The target is a plasmid stabilization protein from Fodinibius, or possibly one domain of it.

Target sequence: MVIKWTINAQENIRSIRDYLEGEKVHQDTISEVIGDIINVPARLKEHPKSGRKLPELDQENFREIFHNKYRIIYFLPEETPEIIYILNVIHGRQNIQPFLSHIWQRFLN

Starting binder sequence: SEDDKGELTSDELYRAPLGEDPGALDRNLAEQAKDPPSAWFRNPAVFRAHYLAFRRLFRRAGDEENLRALEAKRESFLARRRAQ

Folding the sequences together gives this model.
Amino acid sequence: MVIKWTINAQENIRSIRDYLEGEKVHQDTISEVIGDIINVPARLKEHPKSGRKLPELDQENFREIFHNKYRIIYFLPEETPEIIYILNVIHGRQNIQPFLSHIWQRFLN
Amino acid sequence: SEDDKGELTSDELYRAPLGEDPGALDRNLAEQAKDPPSAWFRNPAVFRAHYLAFRRLFRRAGDEENLRALEAKRESFLARRRAQ
Repeated sequence: MVIKWTINAQENIRSIRDYLEGEKVHQDTISEVIGDIINVPARLKEHPKSGRKLPELDQENFREIFHNKYRIIYFLPEETPEIIYILNVIHGRQNIQPFLSHIWQRFLN
Repeated sequence: SEDDKGELTSDELYRAPLGEDPGALDRNLAEQAKDPPSAWFRNPAVFRAHYLAFRRLFRRAGDEENLRALEAKRESFLARRRAQ
């Protein structure tokens, strides 16, 4: 079983890094924050359903875990997945509607 | 060809922004923007799960326009699969 990060999730990681750099956060702290976000999903390999259903979609395949103020949104393609997809990493205060709109446009296109 | 999807493992992603090559993430994303993959939604399991989630979302909202777009996309997906 492997964790895969979608393009959109990678863009989220870049945005978090860029935001922290713009706030003049020390590089060592940026590395720690980003590294933790990237590594926290590893526990899903043993417990893929440990995150709660994403309340906005109410679908068993779309779930989230929290790390500090971040929502890490992930996708399970099947009941016993070989791959877990990280779809987004958003700050907990952000409105999820832009994320839903973005993934909808990707789905259409 | 599977490697052209632009998805990264956690180890690959960790090395890109935090490792010995701090610009690798930016370069990967720029390369994908030049030739962005659509292959993720070609996977039937991925497609089906997203279709069901969006159908529920739009039905609850009464969003008939997006329900029509969703069904058109499903028909396109099935037609593409049949042509293969």

The structures and binding outcomes described here are all computed predictions rather than measurements.

## Step 1: Y14I

Each step mutates the template, the best design so far, which is initially the starting binder. Tyr14, in the binder's first helix, rests against the target's Gly35. Upon Y14I, the complex is predicted to form about as readily, so the template stands. Isoleucine touches the target's Ile38 instead, apparently trading one nonpolar contact for an equivalent one.

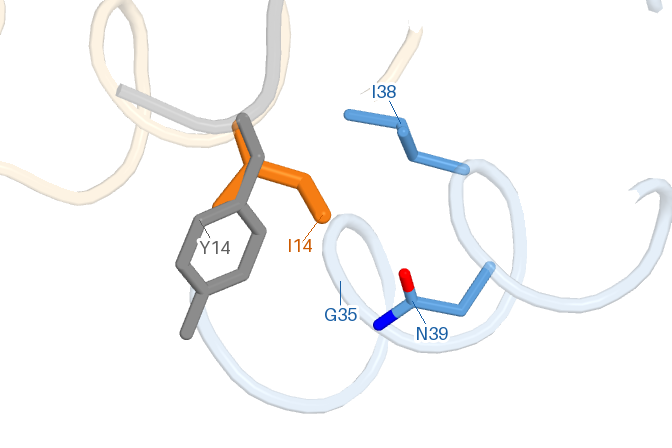
Y14I near the target's Gly35, Ile38 and Asn39, with the old side chain in gray, the new one in orange and target residues in blue. Here and below, any dashes link polar atoms that lie close in one sampled model; the text counts only contacts that most of the models share.

## Step 2: S10N

Ser10, in the same binder helix, hydrogen-bonds to the target's Trp5. For the S10N variant, we would expect binding on par with the template's, and serine stays. Asparagine preserves that bond, touches the target's Ile3 and bonds to the backbone of its Ile38. The additions may only repay the cost of stripping water from a larger polar group.

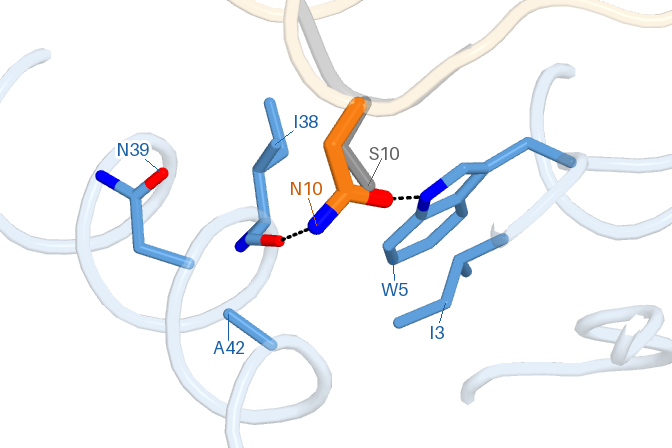
S10N with the target's Ile3, Trp5 and Ile38.

## Step 3: W40R

Trp40, in the binder's third helix, lies against the target's strand residues Phe75, Tyr85 and Leu87. Per the model, W40R probably boosts affinity greatly, and the variant becomes the template.

Arginine occupies a different site, where it leans on the target's Ile7, hydrogen-bonds to Asn8 and forms a salt bridge with Glu11, despite lying against the like-charged Arg106. Nearby, the binder's Ser38 gains a backbone-to-backbone hydrogen bond with that Arg106, and its Pro37 reaches the target's Asn109. The benefit may come from the new polar contacts, or from a reseating of the binder once the bulky ring is gone.

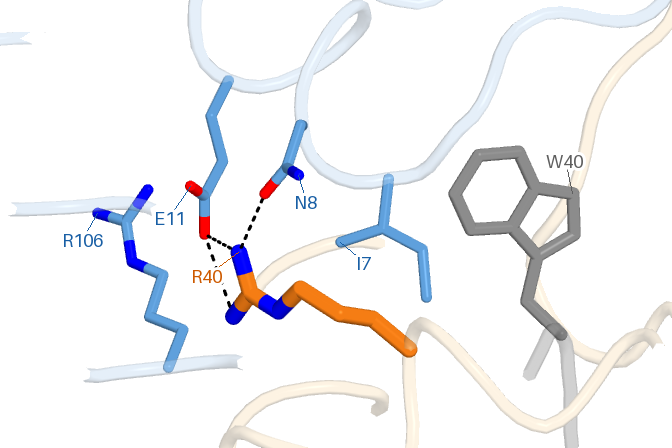
W40R with the target's Ile7, Asn8, Glu11 and Arg106, the old binder laid onto the new pose.

## Step 4: Y51H

Tyr51, in the binder's fourth helix, only grazes the target's Phe107. Our calculations indicate that Y51H is neutral toward complex formation, and it is not retained. Histidine is equally remote, so the choice of ring probably matters little here.

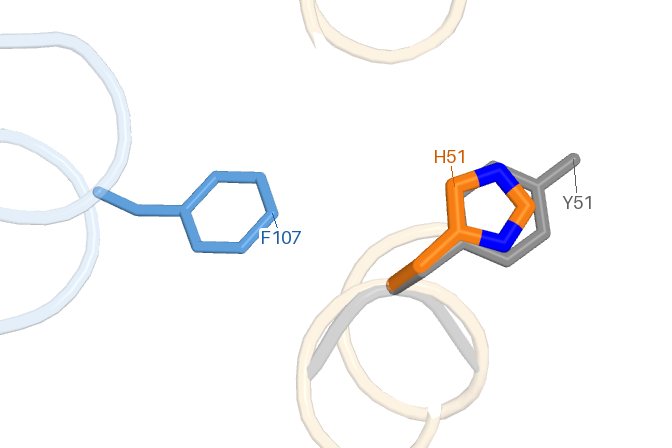
Y51H and the target's Phe107.

## Step 5: N43R + L70E

The binder's loop residue Asn43 touches and hydrogen-bonds to the target's Tyr85, while Leu70, in the fifth helix, sits against the target's Trp104 and Phe107. Upon N43R + L70E, the modelled complex forms far less readily, and both mutations are discarded.

Arg43 keeps the interactions with Tyr85, but Glu70 loses Phe107, and the binder's Arg40 no longer bonds to the target's Asn8. Placing a carboxylate against an aromatic surface is a plausible cause, although neither mutation is tested alone.

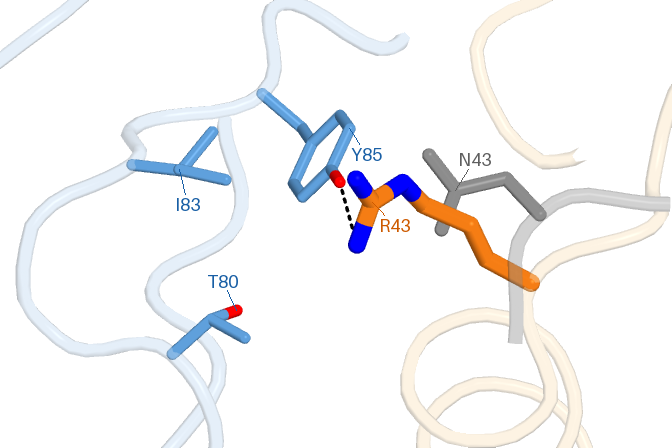
N43R with the target's Thr80, Ile83 and Tyr85.

## Step 6: A69S

Ala69, in the binder's fifth helix, touches the target's Trp104. We would expect the A69S variant to bind about as well as the template, which is kept. Serine makes the same contact, suggesting room for a small hydroxyl at this edge of the aromatic patch.

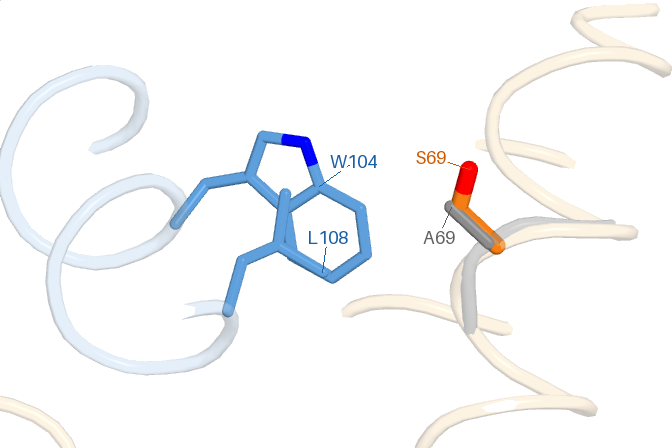
A69S beside the target's Trp104 and Leu108.

## Step 7: L70F

L70F replaces the binder leucine that contacts the target's Trp104 and Phe107. The model suggests that it lowers affinity, so leucine remains. Phenylalanine still reaches both rings, but the binder's His50 loses the target's Phe107, and its Pro37 and Ser38 lose the target's Asn109. New contacts from the fourth helix do not appear to compensate. Hydrophobicity alone thus seems insufficient, and the position probably needs leucine's size and shape as well.

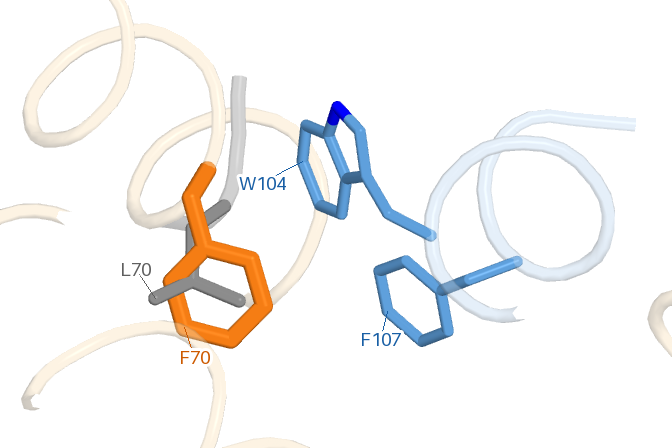
L70F against the target's Trp104 and Phe107.

## Step 8: P17G + N28H

Pro17, in the binder's first helix, contacts the target's Ile34, and Asn28, in the second, hydrogen-bonds to the target's Gln10. Our calculations indicate that P17G + N28H favors complex formation, and the pair joins W40R in the template.

Gly17 has no stable partner on the target, His28 retains the bond to Gln10, and the binder's Leu25 loses touch with that glutamine. These contacts do not explain the gain, and neither mutation can be credited separately.

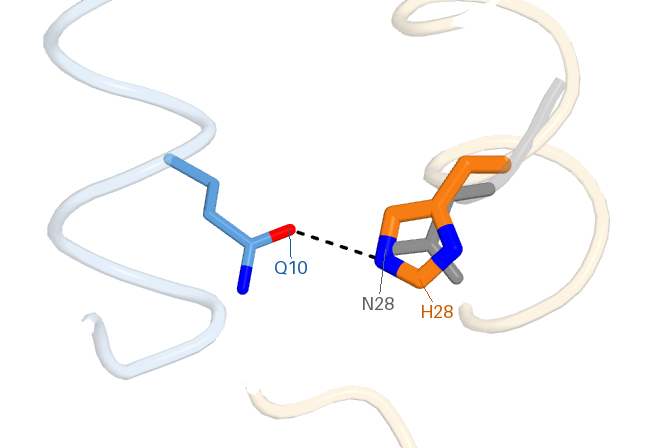
N28H and the target's Gln10.

## Step 9: R40Q

The binder's Arg40 touches the target's Ile7 and Arg106, hydrogen-bonds to Asn8 and pairs with Glu11. Upon R40Q, the complex is predicted to form just as readily, and arginine is retained.

Glutamine keeps Ile7 and Asn8 while shedding both the salt bridge and the nearby like charge, whose effects may roughly cancel. The advantage over tryptophan therefore seems to lie in a slender, flexible polar side chain, with positive charge optional.

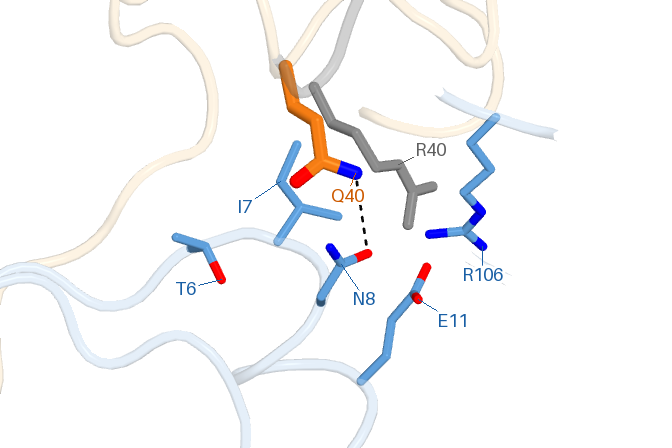
R40Q with the target's Ile7, Asn8, Glu11 and Arg106.

## Step 10: L8E + L13P

The binder's loop residue Leu8 pairs its backbone with that of the target's Trp5 and touches Gln10. Leu13, in the first helix, nestles against the target's Trp5 and Ile38. For L8E + L13P, we would expect much weaker binding than the template's, and the pair is rejected.

The binder shifts, leaving Glu8 without a lasting contact and Pro13 just brushing the target's Asn39. Hydrogen bonds from the binder's Gly6 and Ser10 disappear, and new salt bridges to the target's Lys4 and Lys45 apparently cannot make up the loss. Proline may distort the helix, and glutamate removes a nonpolar side chain, so either could dislodge this segment.

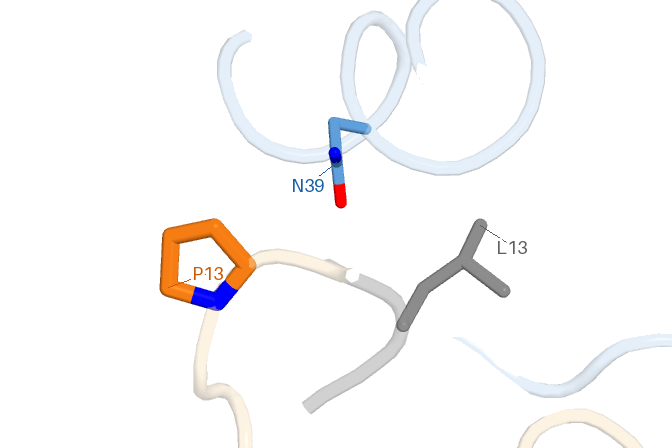
L13P near the target's Asn39, the old binder laid onto the new pose.

## Step 11: F54Y + L70K

Phe54, in the binder's fourth helix, contacts the target's Ile103, Trp104 and Phe107, sharing both aromatic partners with the binder's Leu70. Per the model, F54Y + L70K probably reduces affinity, and the template is unchanged.

Tyr54 keeps only Trp104, while Lys70 touches Trp104 and the target's Leu108. Both lose Phe107, and the backbone bond from the binder's Ser38 to the target's Arg106 breaks. Added polarity probably suits this hydrophobic patch poorly, though the cost cannot be divided between the mutations.

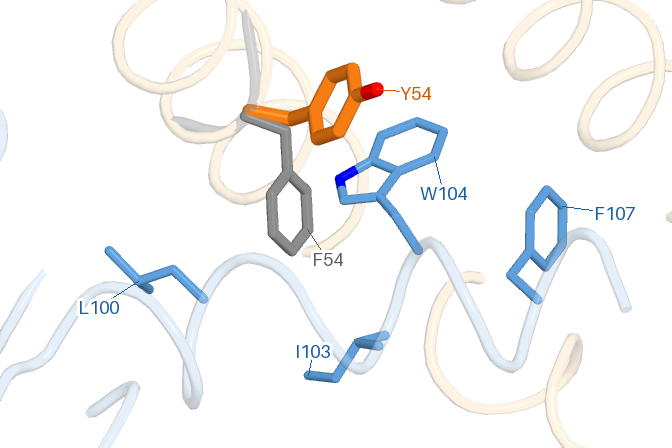
F54Y with the target's Leu100, Ile103, Trp104 and Phe107.

## Step 12: E7A + L29R

The binder's loop residue Glu7 only skims the target's Lys4, Trp5, Gln10 and Tyr85. Leu29, in the second helix, lies across the target's Gln10, Glu11 and Arg14. Our calculations indicate that E7A + L29R strongly disfavors complex formation, so neither is carried forward.

Ala7 touches Lys4, and Arg29 forms a salt bridge with Glu11 but comes close to the positive Arg14. The binder also loses the bond from His28 to the target's Gln10 and the salt bridges from Asp4 and Asp26 to the target's Lys4 and Arg17. Repulsion by Arg14 may unsettle the second helix, although a contribution from E7A cannot be excluded.

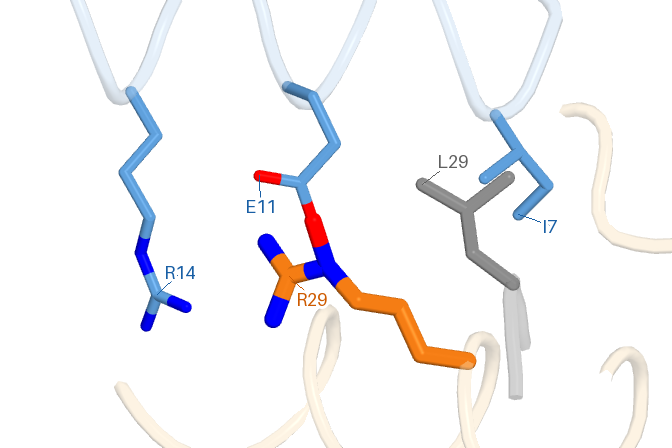
L29R with the target's Ile7, Glu11 and Arg14, the old binder laid onto the new pose.

## Step 13: L29T + K73A

The binder's Leu29 spans the target's Gln10, Glu11 and Arg14, while Lys73, in the fifth helix, touches the target's Phe107 and hydrogen-bonds to its backbone. Upon L29T + K73A, the computed complex forms about as readily, leaving the template in place.

Thr29 keeps leucine's partners and adds a hydrogen bond to Arg14, which also gains a salt bridge from the binder's Asp26. Ala73 still touches Phe107 but loses the bond. Position 29 appears to accept a compact, uncharged polar residue, though gains and losses could be offsetting each other.

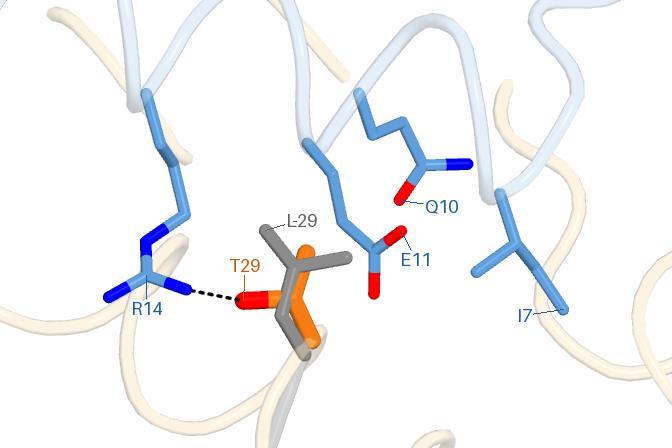
L29T with the target's Gln10, Glu11 and Arg14.

## Step 14: R56M

Arg56, in the binder's fourth helix, lies along the target's Leu57 and Gln59, bonds to the Leu57 backbone and forms a salt bridge with Asp58. For R56M, expected binding matches the template's, and the mutation is set aside. Methionine keeps only the packing against Leu57 and Gln59, which suggests that the polar interactions add little net benefit.

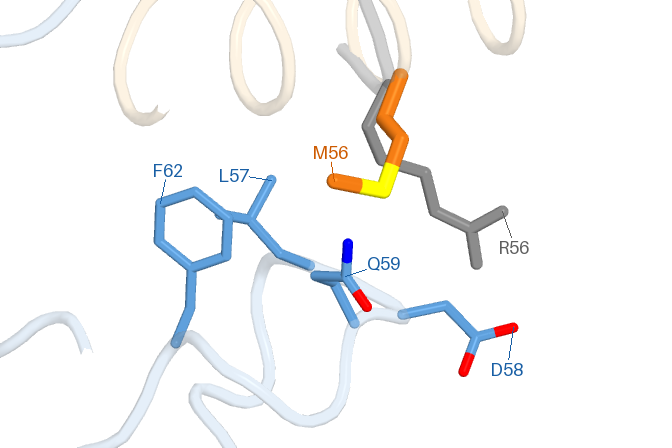
R56M beside the target's Leu57, Asp58 and Gln59.

## Step 15: L18Y + R48D

Leu18, in the binder's first helix, rests on the target's Ser31 and Ile34, whereas Arg48, in the fourth, has no consistent target contact. Per the model, L18Y + R48D probably does not alter affinity, and the pair is not adopted. Tyr18 has the same partners as leucine, and Asp48 scarcely reaches the target's Phe75. Both sites may be open enough to tolerate such changes in size or charge.

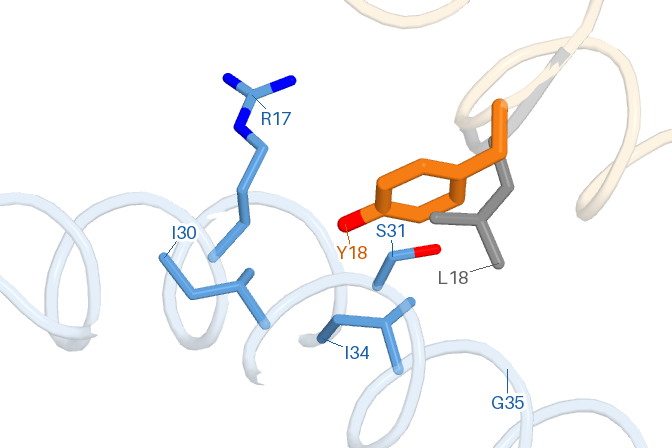
L18Y with the target's Ser31, Ile34 and neighboring residues.

## Step 16: Y14R

In the current template, the binder's Tyr14 touches the target's Gly35 and Ile38. Our calculations indicate that Y14R neither favors nor hinders complex formation, so tyrosine stays. Arginine exchanges that packing for a hydrogen bond to the target's Asn39. With isoleucine also tolerated, no particular chemistry seems to be required here.

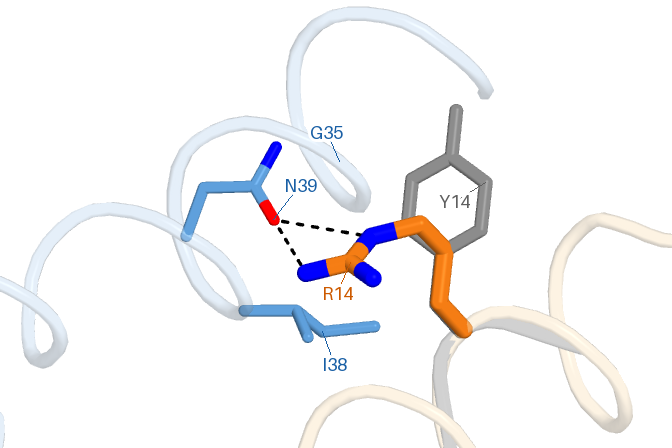
Y14R near the target's Gly35, Ile38 and Asn39.

## Step 17: S10E

S10E replaces the binder serine that hydrogen-bonds to the target's Trp5. Upon this mutation, the complex is predicted to form as readily as before, and the template holds. Glutamate gives up that bond for a salt bridge with the target's Lys45. Serine, asparagine and glutamate each find a polar partner, apparently of similar value.

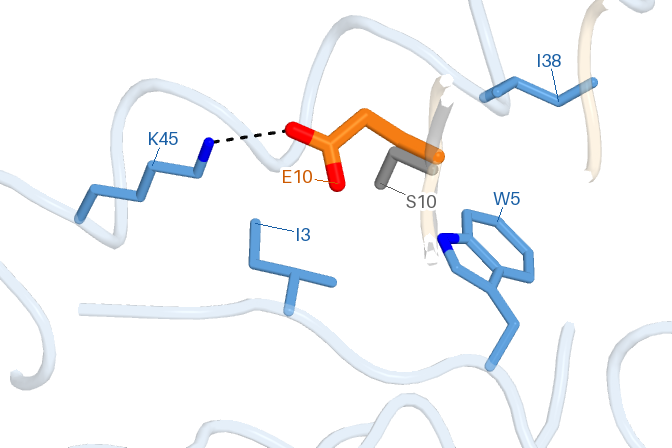
S10E with the target's Trp5, Ile38 and Lys45.

## Step 18: D4S + R60Q

The binder's loop residue Asp4 forms a salt bridge with the target's Lys4, and Arg60, in the fourth helix, hydrogen-bonds to the backbone of the target's Glu56. For D4S + R60Q, we would expect binding comparable to the template's, and neither mutation is kept. Ser4 and Gln60 make only glancing contact with those partners. The original interactions are probably peripheral and easily replaced by water.

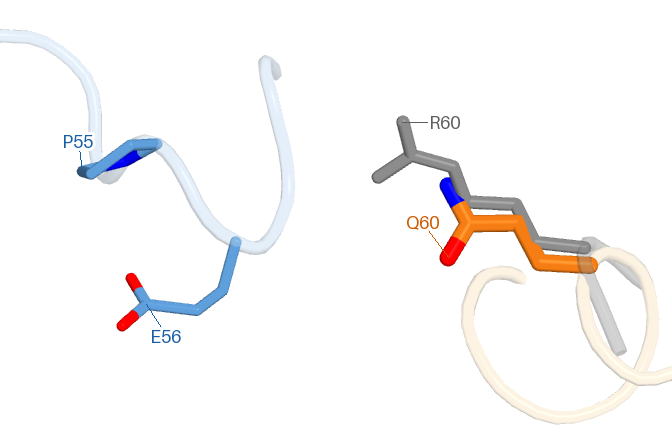
R60Q near the target's Pro55 and Glu56.

## The resulting design

The best design is the template from step 8, carrying P17G + N28H + W40R. Its interface is modelled with confidence, and it is predicted to bind far better than the starting binder.

Final binder sequence: SEDDKGELTSDELYRAGLGEDPGALDRHLAEQAKDPPSARFRNPAVFRAHYLAFRRLFRRAGDEENLRALEAKRESFLARRRAQ

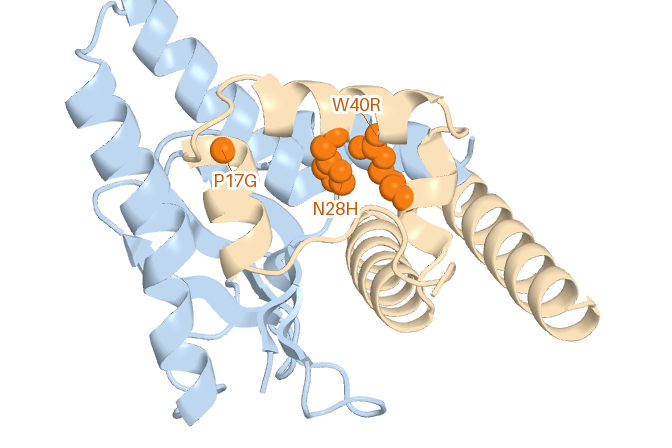
The whole final complex, with the target in pale blue, the binder in pale orange and side chains that differ from the start as orange spheres.

## What the target wants

The predictions favor a closely fitted nonpolar surface over the target's Ile103, Trp104 and Phe107, supplied chiefly by the binder's Phe41, Phe54 and Leu70. Leucine is preferred at position 70, where phenylalanine fares worse on its own and glutamate and lysine do so within pairs. At the target's Trp5 and Ile38, the predictions favor keeping the backbone pairing of the binder's Leu8 and the packing of its Leu13.

Beside the target's Ile7 and Asn8, they favor a flexible polar residue at binder position 40, either arginine or glutamine, over tryptophan. Along the target's Gln10, Glu11 and Arg14, they support an uncharged leucine or threonine at position 29 and a hydrogen-bonding residue at position 28, where histidine is favored in combination with Gly17.

Binder positions 10, 14, 51, 56 and 69 tolerate the single substitutions tried, and peripheral salt bridges appear to add little. On evidence drawn largely from paired mutations, the changes to avoid are charge or extra bulk at position 70, positive charge facing the target's Arg14, and glutamate at position 8 together with proline at position 13.